Interviewer: The target is the bacterial ribosomal silencing factor RsfS.

Target sequence: MDRGQEKAISAAQAAARKKALDVTVLDVKGIFPAADYFVICSGRNANHLAAIAREVEDEIRKSRDGYFKREGIPESGWVLLDCGDVVVHIFSQEARAFYDLESLWGDSRVIFQSF

Starting minibinder: MSEEERERVKRLVERGVEIARENPEEYEGSDPADLYRMLEEAAEEDPEIKGDPHEIKRLVTLALILGVRRELRR

Computed backbone of the complex, before any changes:
Amino acid sequence: MDRGQEKAISAAQAAARKKALDVTVLDVKGIFPAADYFVICSGRNANHLAAIAREVEDEIRKSRDGYFKREGIPESGWVLLDCGDVVVHIFSQEARAFYDLESLWGDSRVIFQSF
Amino acid sequence: MSEEERERVKRLVERGVEIARENPEEYEGSDPADLYRMLEEAAEEDPEIKGDPHEIKRLVTLALILGVRRELRR
Repeated sequence: MDRGQEKAISAAQAAARKKALDVTVLDVKGIFPAADYFVICSGRNANHLAAIAREVEDEIRKSRDGYFKREGIPESGWVLLDCGDVVVHIFSQEARAFYDLESLWGDSRVIFQSF
Repeated sequence: MSEEERERVKRLVERGVEIARENPEEYEGSDPADLYRMLEEAAEEDPEIKGDPHEIKRLVTLALILGVRRELRR
């Protein structure tokens, strides 16, 4: 178990605590040169996306290297938290279907999945 | 990732950074959705980046996540 994996799972658990939908962690090592894990989830509306993002940010701050940069706004349907080796994607349900990141990496492995 | 795919991603990143720097007020503090649309348009204009829709989506997503966002943070 590596520290990036621990950080990704902790972020995913934080998203799940805020009732994020379909929280999934993908192992993308070897596919992306500068990232090891994606955390992908969705929310019901912009206020929910904001709440999920804040909970995940609070969880990342607890990690040893609590660096992250937030990009995007909830109203656009895509909030991205760049945590270095972990990248968190918080989508509206429509945006998740449109961008469809999960289908692009056929060799990636799911290492966490919520209901 | 193939060498050809990597080269296409580099081309798209270079073009995307150029567009963003020519329009700094539009792309400063960049929203991923706005950058994605910009990169889609850039890819459509580049004859070296033609491919099926799924391949184009993959290239745009790679260029966005790994390249343009991080270059613009400098």

All structures and binding effects here come from computation, not measurement.

The first candidate is R58V, in the binder's third helix. How does it fare?

Designer: It is a much poorer predicted binder. R58 hydrogen-bonds to the backbone of target L104 and rests against target W105. Valine is short and has no polar group, which may explain why no reliable binding arrangement emerges. The starting design remains the template, meaning the best design so far.

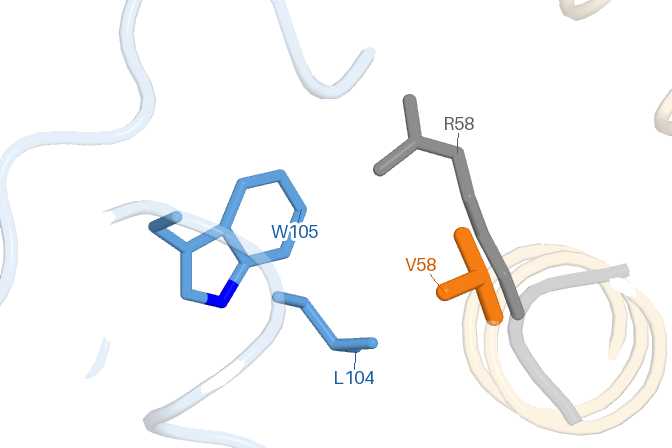
R58V beside target L104 and W105, with the old side chain gray, the new one orange and target residues blue. In every panel, a dashed line is a polar contact in that particular model; the text counts only contacts that most of the models share.

Interviewer: What about A33I, in the second helix?

Designer: A large predicted loss. Alanine only grazes target W78 and Y99, and with isoleucine the binder cannot be placed reliably. There may be too little room beside those rings for a bigger side chain.

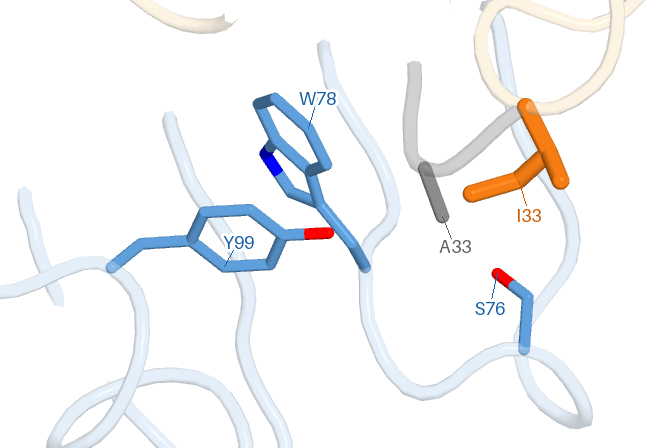
A33I with target S76, W78 and Y99.

Interviewer: And R37E, a charge reversal in the same helix?

Designer: That is expected to be a stronger binder, and it becomes the template. Neither arginine nor glutamate keeps a consistent contact with the target, so the contacts don't explain the gain.

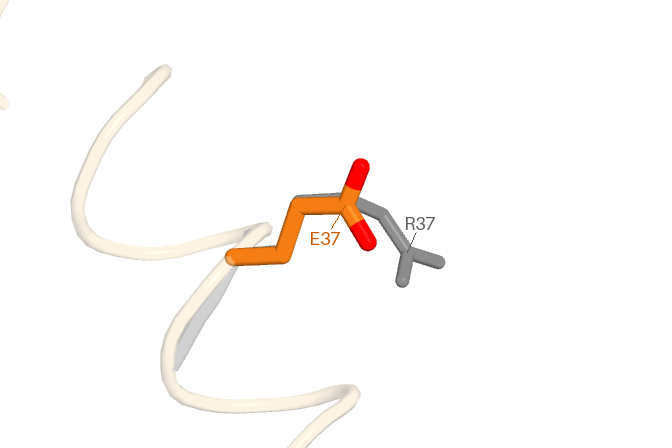
R37E, with no target residue near enough to show.

Interviewer: What happens with M1I/K57E?

Designer: Predicted binding is far weaker, and the placement becomes uncertain. In the template, M1 touches target P33, while K57, in the third helix, hydrogen-bonds to the backbone of target F98 and lies against target Y99 and L104. Glutamate cannot donate that bond, a plausible cause, though the two mutations aren't separated here.

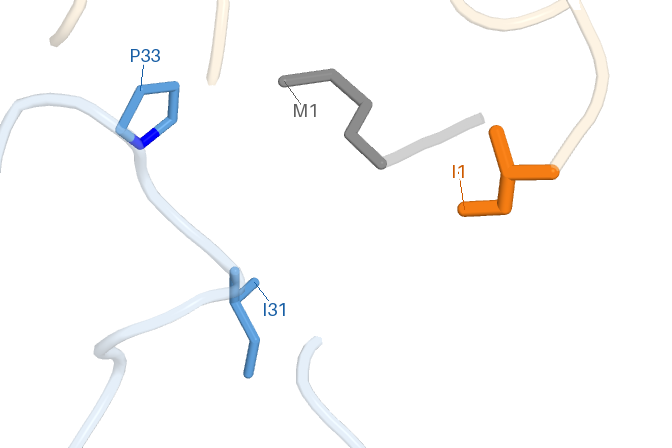
M1I overlaid on the template's pose, near target I31 and P33.

Interviewer: How about R70L, in the loop after the third helix?

Designer: It is a poorer predicted binder. R70 forms a salt bridge with target D82 and hydrogen-bonds to the backbone of target A34 and G84. Leucine can do neither and finds no lasting partner. The binder shifts, and its R69 loses a salt bridge to target E71. New contacts, such as binder L66 against target A34, apparently don't compensate.

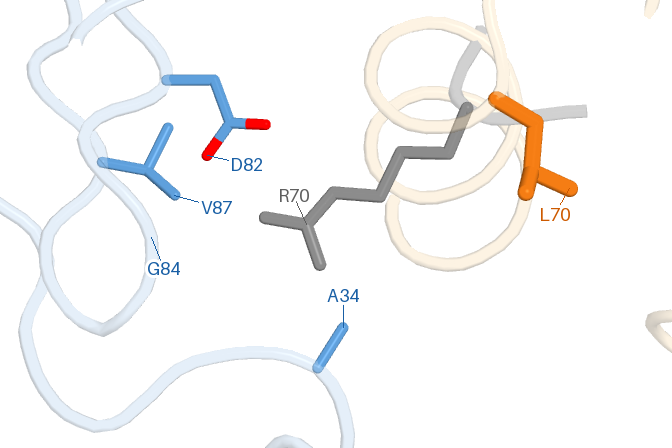
R70L with target A34, D82, G84 and V87.

Interviewer: What does K57V do?

Designer: It brings a large predicted loss. Valine keeps none of lysine's contacts with target F98, Y99 and L104. The binder moves, separating its Y36 from target W78 and its T61 from target L101 and L104. Together with the candidate containing K57E, this suggests the site favors a long side chain that donates hydrogen bonds.

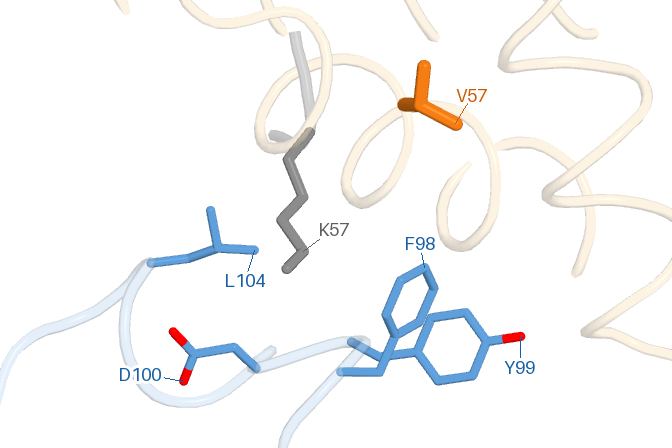
K57V with target F98, Y99, D100 and L104.

Interviewer: And V17K, in the first helix?

Designer: It is expected to be a weaker binder. Neither residue engages the target consistently, but contacts change elsewhere: binder T61 leaves target W105 and binder L66 leaves target F32, while binder R69 gains backbone hydrogen bonds. Lysine might disturb the binder's own packing, but no direct contact explains the result.

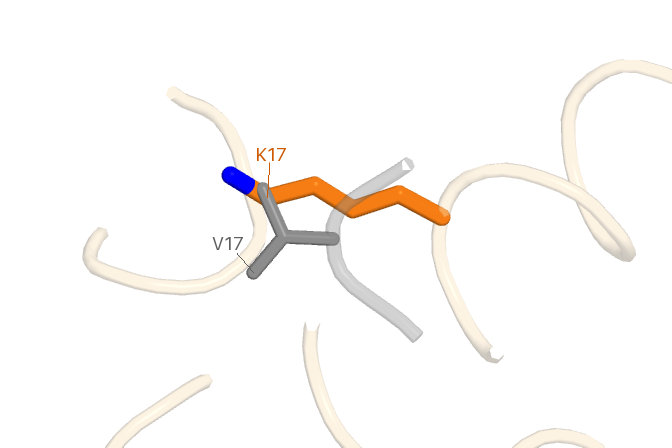
V17K, with no target residue within drawing distance.

Interviewer: What comes of P32I, in the second helix?

Designer: A predicted loss, although isoleucine meets the same target residues as proline: E71, G72, W78 and L80. Farther away, binder T61, L62 and L66 lose contact with target L104, W105 and F32 respectively, while some other contacts form. Proline's compact, rigid ring may help seat the binder.

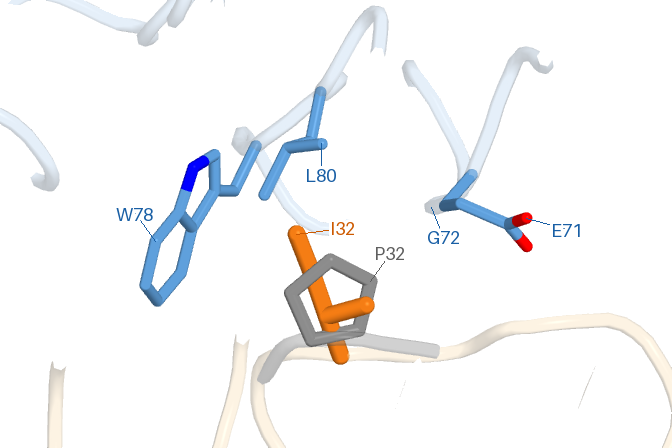
P32I with target E71, G72, W78 and L80.

Interviewer: How does I65M/R70E compare with the template?

Designer: It is a poorer predicted binder. I65, in the third helix, nestles against target F32, F38 and H89, and methionine trades F38 for target L80 and V87. Glutamate at binder position 70 gives up arginine's bonds and puts a negative charge near target D82. Repulsion is a likely contributor, but methionine's share is unknown.

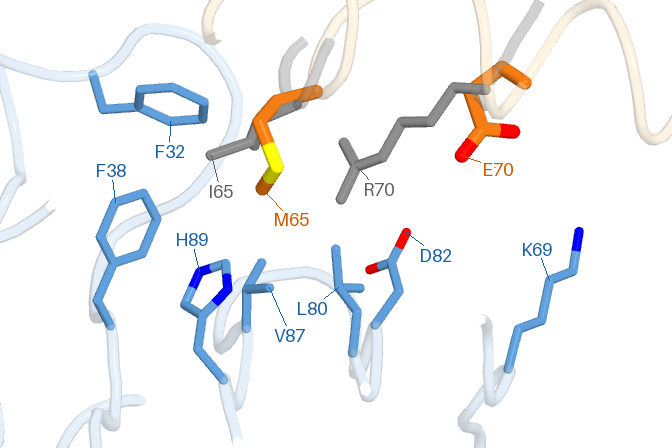
I65M/R70E with target F32, F38, K69, L80, D82, V87 and H89.

Interviewer: What about R69D, at the end of the third helix?

Designer: This candidate is expected to be a far weaker binder, with no dependable placement. R69 lies against target L80 and forms salt bridges with target E71 and D82. Aspartate would bring a negative charge to that acidic pair, probably turning attraction into repulsion.

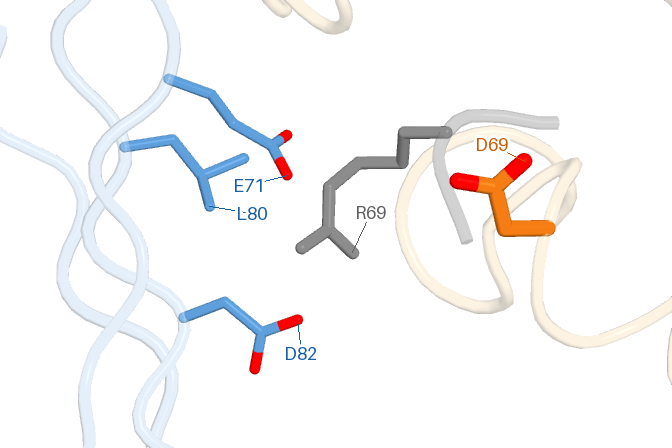
R69D overlaid on the template's pose, with target E71, L80 and D82.

Interviewer: And I65H/R70H?

Designer: That pair gives a predicted loss. At binder position 65, histidine keeps target F32 but loses F38 and H89. At 70, it holds none of arginine's contacts, and binder L66 also leaves target F32. Histidine may be too polar for the first site, and too short and weakly charged for the second, though either mutation could dominate.

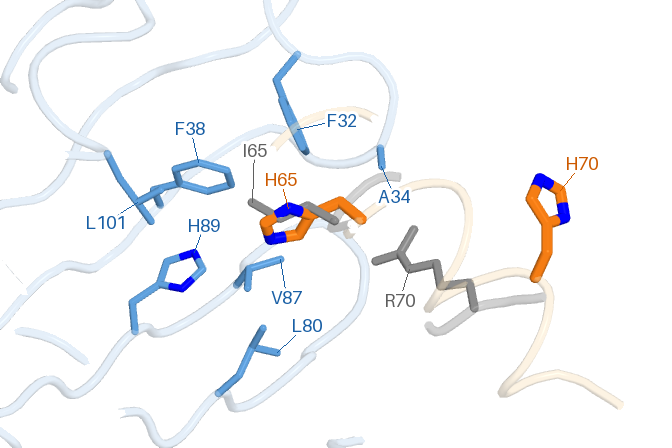
I65H/R70H with target residues including F32, A34, F38 and H89.

Interviewer: Y36F removes a hydroxyl in the second helix. What follows?

Designer: Predicted binding weakens. Both rings sit against target W78 and Y99, so the contacts leave this unexplained. The hydroxyl might suit a partly exposed position, but that is conjecture.

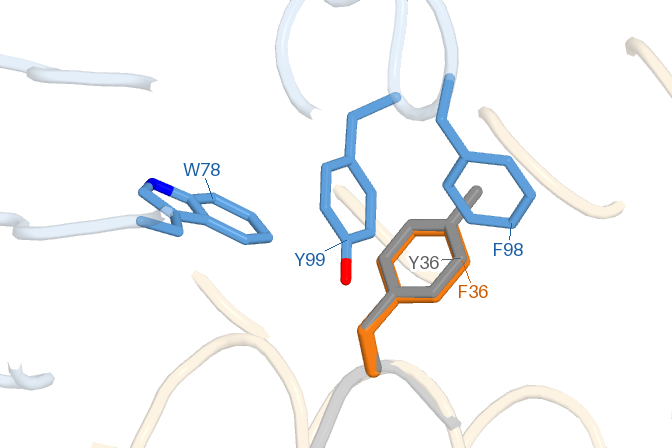
Y36F with target W78, F98 and Y99.

Interviewer: What is the outcome for D31N/R69P?

Designer: A much poorer predicted binder, whose position on the target is unresolved. D31, in a binder loop, only brushes target G72, I73 and S76. Proline at 69 removes the charge that pairs with target E71 and D82, and may distort the helix. That makes it the likelier cause, though neither mutation is isolated.

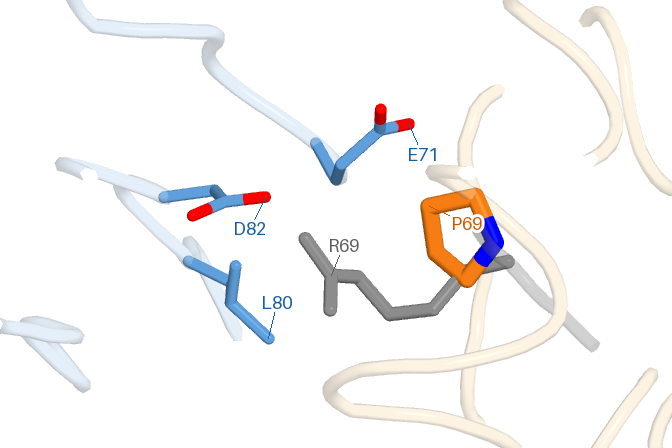
R69P with target E71, L80 and D82.

Interviewer: How does L64R/R70K do?

Designer: The predicted loss is large. Arginine at binder position 64 retains leucine's contact with target W78 and adds hydrogen bonds to the backbone of target E71 and W78. Lysine at 70, though still positive, loses the bonds to target A34, D82 and G84 and sits near the like charge of target K69. The binder shifts, taking its P32 away from target E71, G72 and L80 toward Y99. Whichever mutation drives this, new hydrogen bonds need not improve an interface.

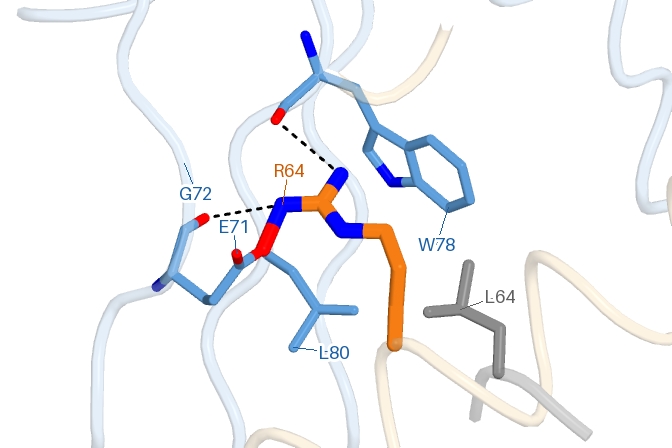
L64R with target E71, G72, W78 and L80.

Interviewer: And A33F/R58I?

Designer: It is expected to be a much weaker binder, and no trustworthy arrangement appears. Phenylalanine adds bulk beside target W78 and Y99, while isoleucine cannot make arginine's hydrogen bond to target L104. Both echo the single mutations at these positions, so either could be responsible.

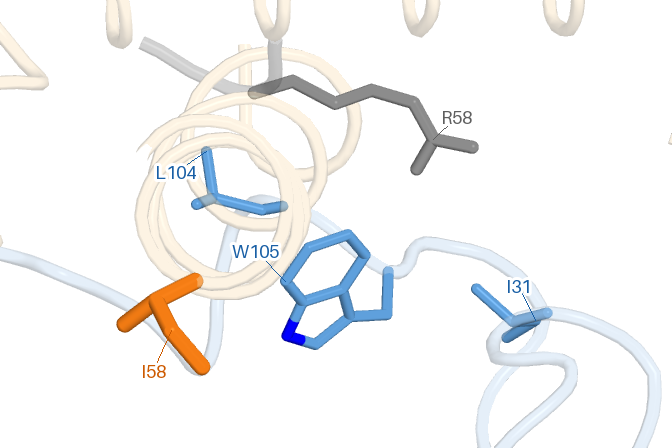
R58I overlaid on the template's pose, with target I31, L104 and W105.

Interviewer: What about G67M/R73Q, in the third helix and the tail?

Designer: It is a better predicted binder and becomes the template. Binder position 67 has no persistent target contact before or after, though methionine generally favors a helix more than glycine does. R73 forms salt bridges with target E71 and D82 but also presses against the positive target K69, and glutamine drops all of those contacts.

The binder settles differently. Its S30 and D31 gain hydrogen bonds to target E71 and S76 respectively, its K57 moves its backbone bond from target F98 to Y99, and its R58 leaves target L104 and W105. A steadier helix or less repulsion could contribute, but neither mutation can be credited alone.

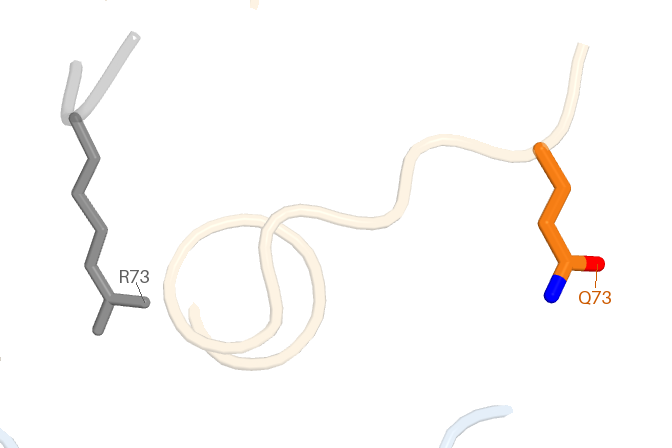
R73Q, with the old binder overlaid on the new pose and no target residue near enough to show.

Interviewer: Which design is best overall?

Designer: The one carrying R37E/G67M/R73Q. It is expected to be a far stronger binder than the start, and its interface is predicted with confidence.

Final sequence: MSEEERERVKRLVERGVEIARENPEEYEGSDPADLYEMLEEAAEEDPEIKGDPHEIKRLVTLALILMVRRELQR

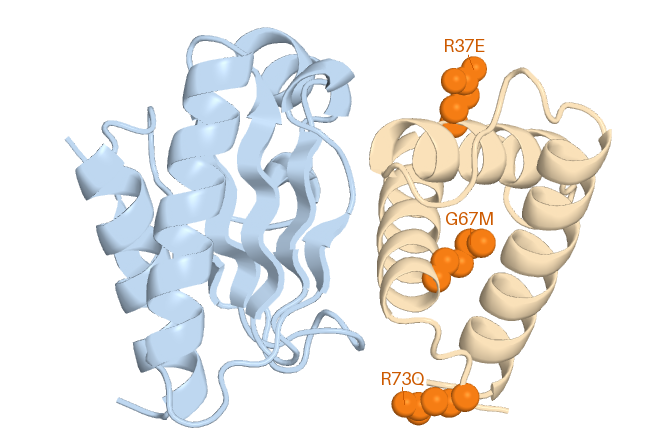
The final complex, with the target pale blue, the binder pale orange and the R37E/G67M/R73Q side chains as orange spheres.

Interviewer: So what does this target want from a binder?

Designer: The predictions favor a largely nonpolar center flanked by long, positive side chains. In the final model, binder T61, L62 and I65 cover the target patch around F32, A34 and F38, while binder P32, Y36 and L64 gather around target W78. Proline is preferred to isoleucine at 32, and tyrosine to phenylalanine at 36.

On one flank, binder K57 pairs with target D100 and hydrogen-bonds to S103 and the nearby backbone. On the other, binder R69 pairs with target D82 and bonds to the backbone of target A34 and G84. Arginine is also favored at binder positions 58 and 70 in the earlier templates, although neither is among the final contacts.

The predictions argue against bulk at binder position 33, short nonpolar residues at 57 and 58, lysine at 17, and acidic side chains facing target D82. They favor E37 and the M67/Q73 pair, none of which holds the target directly, so positions outside the interface deserve attention too.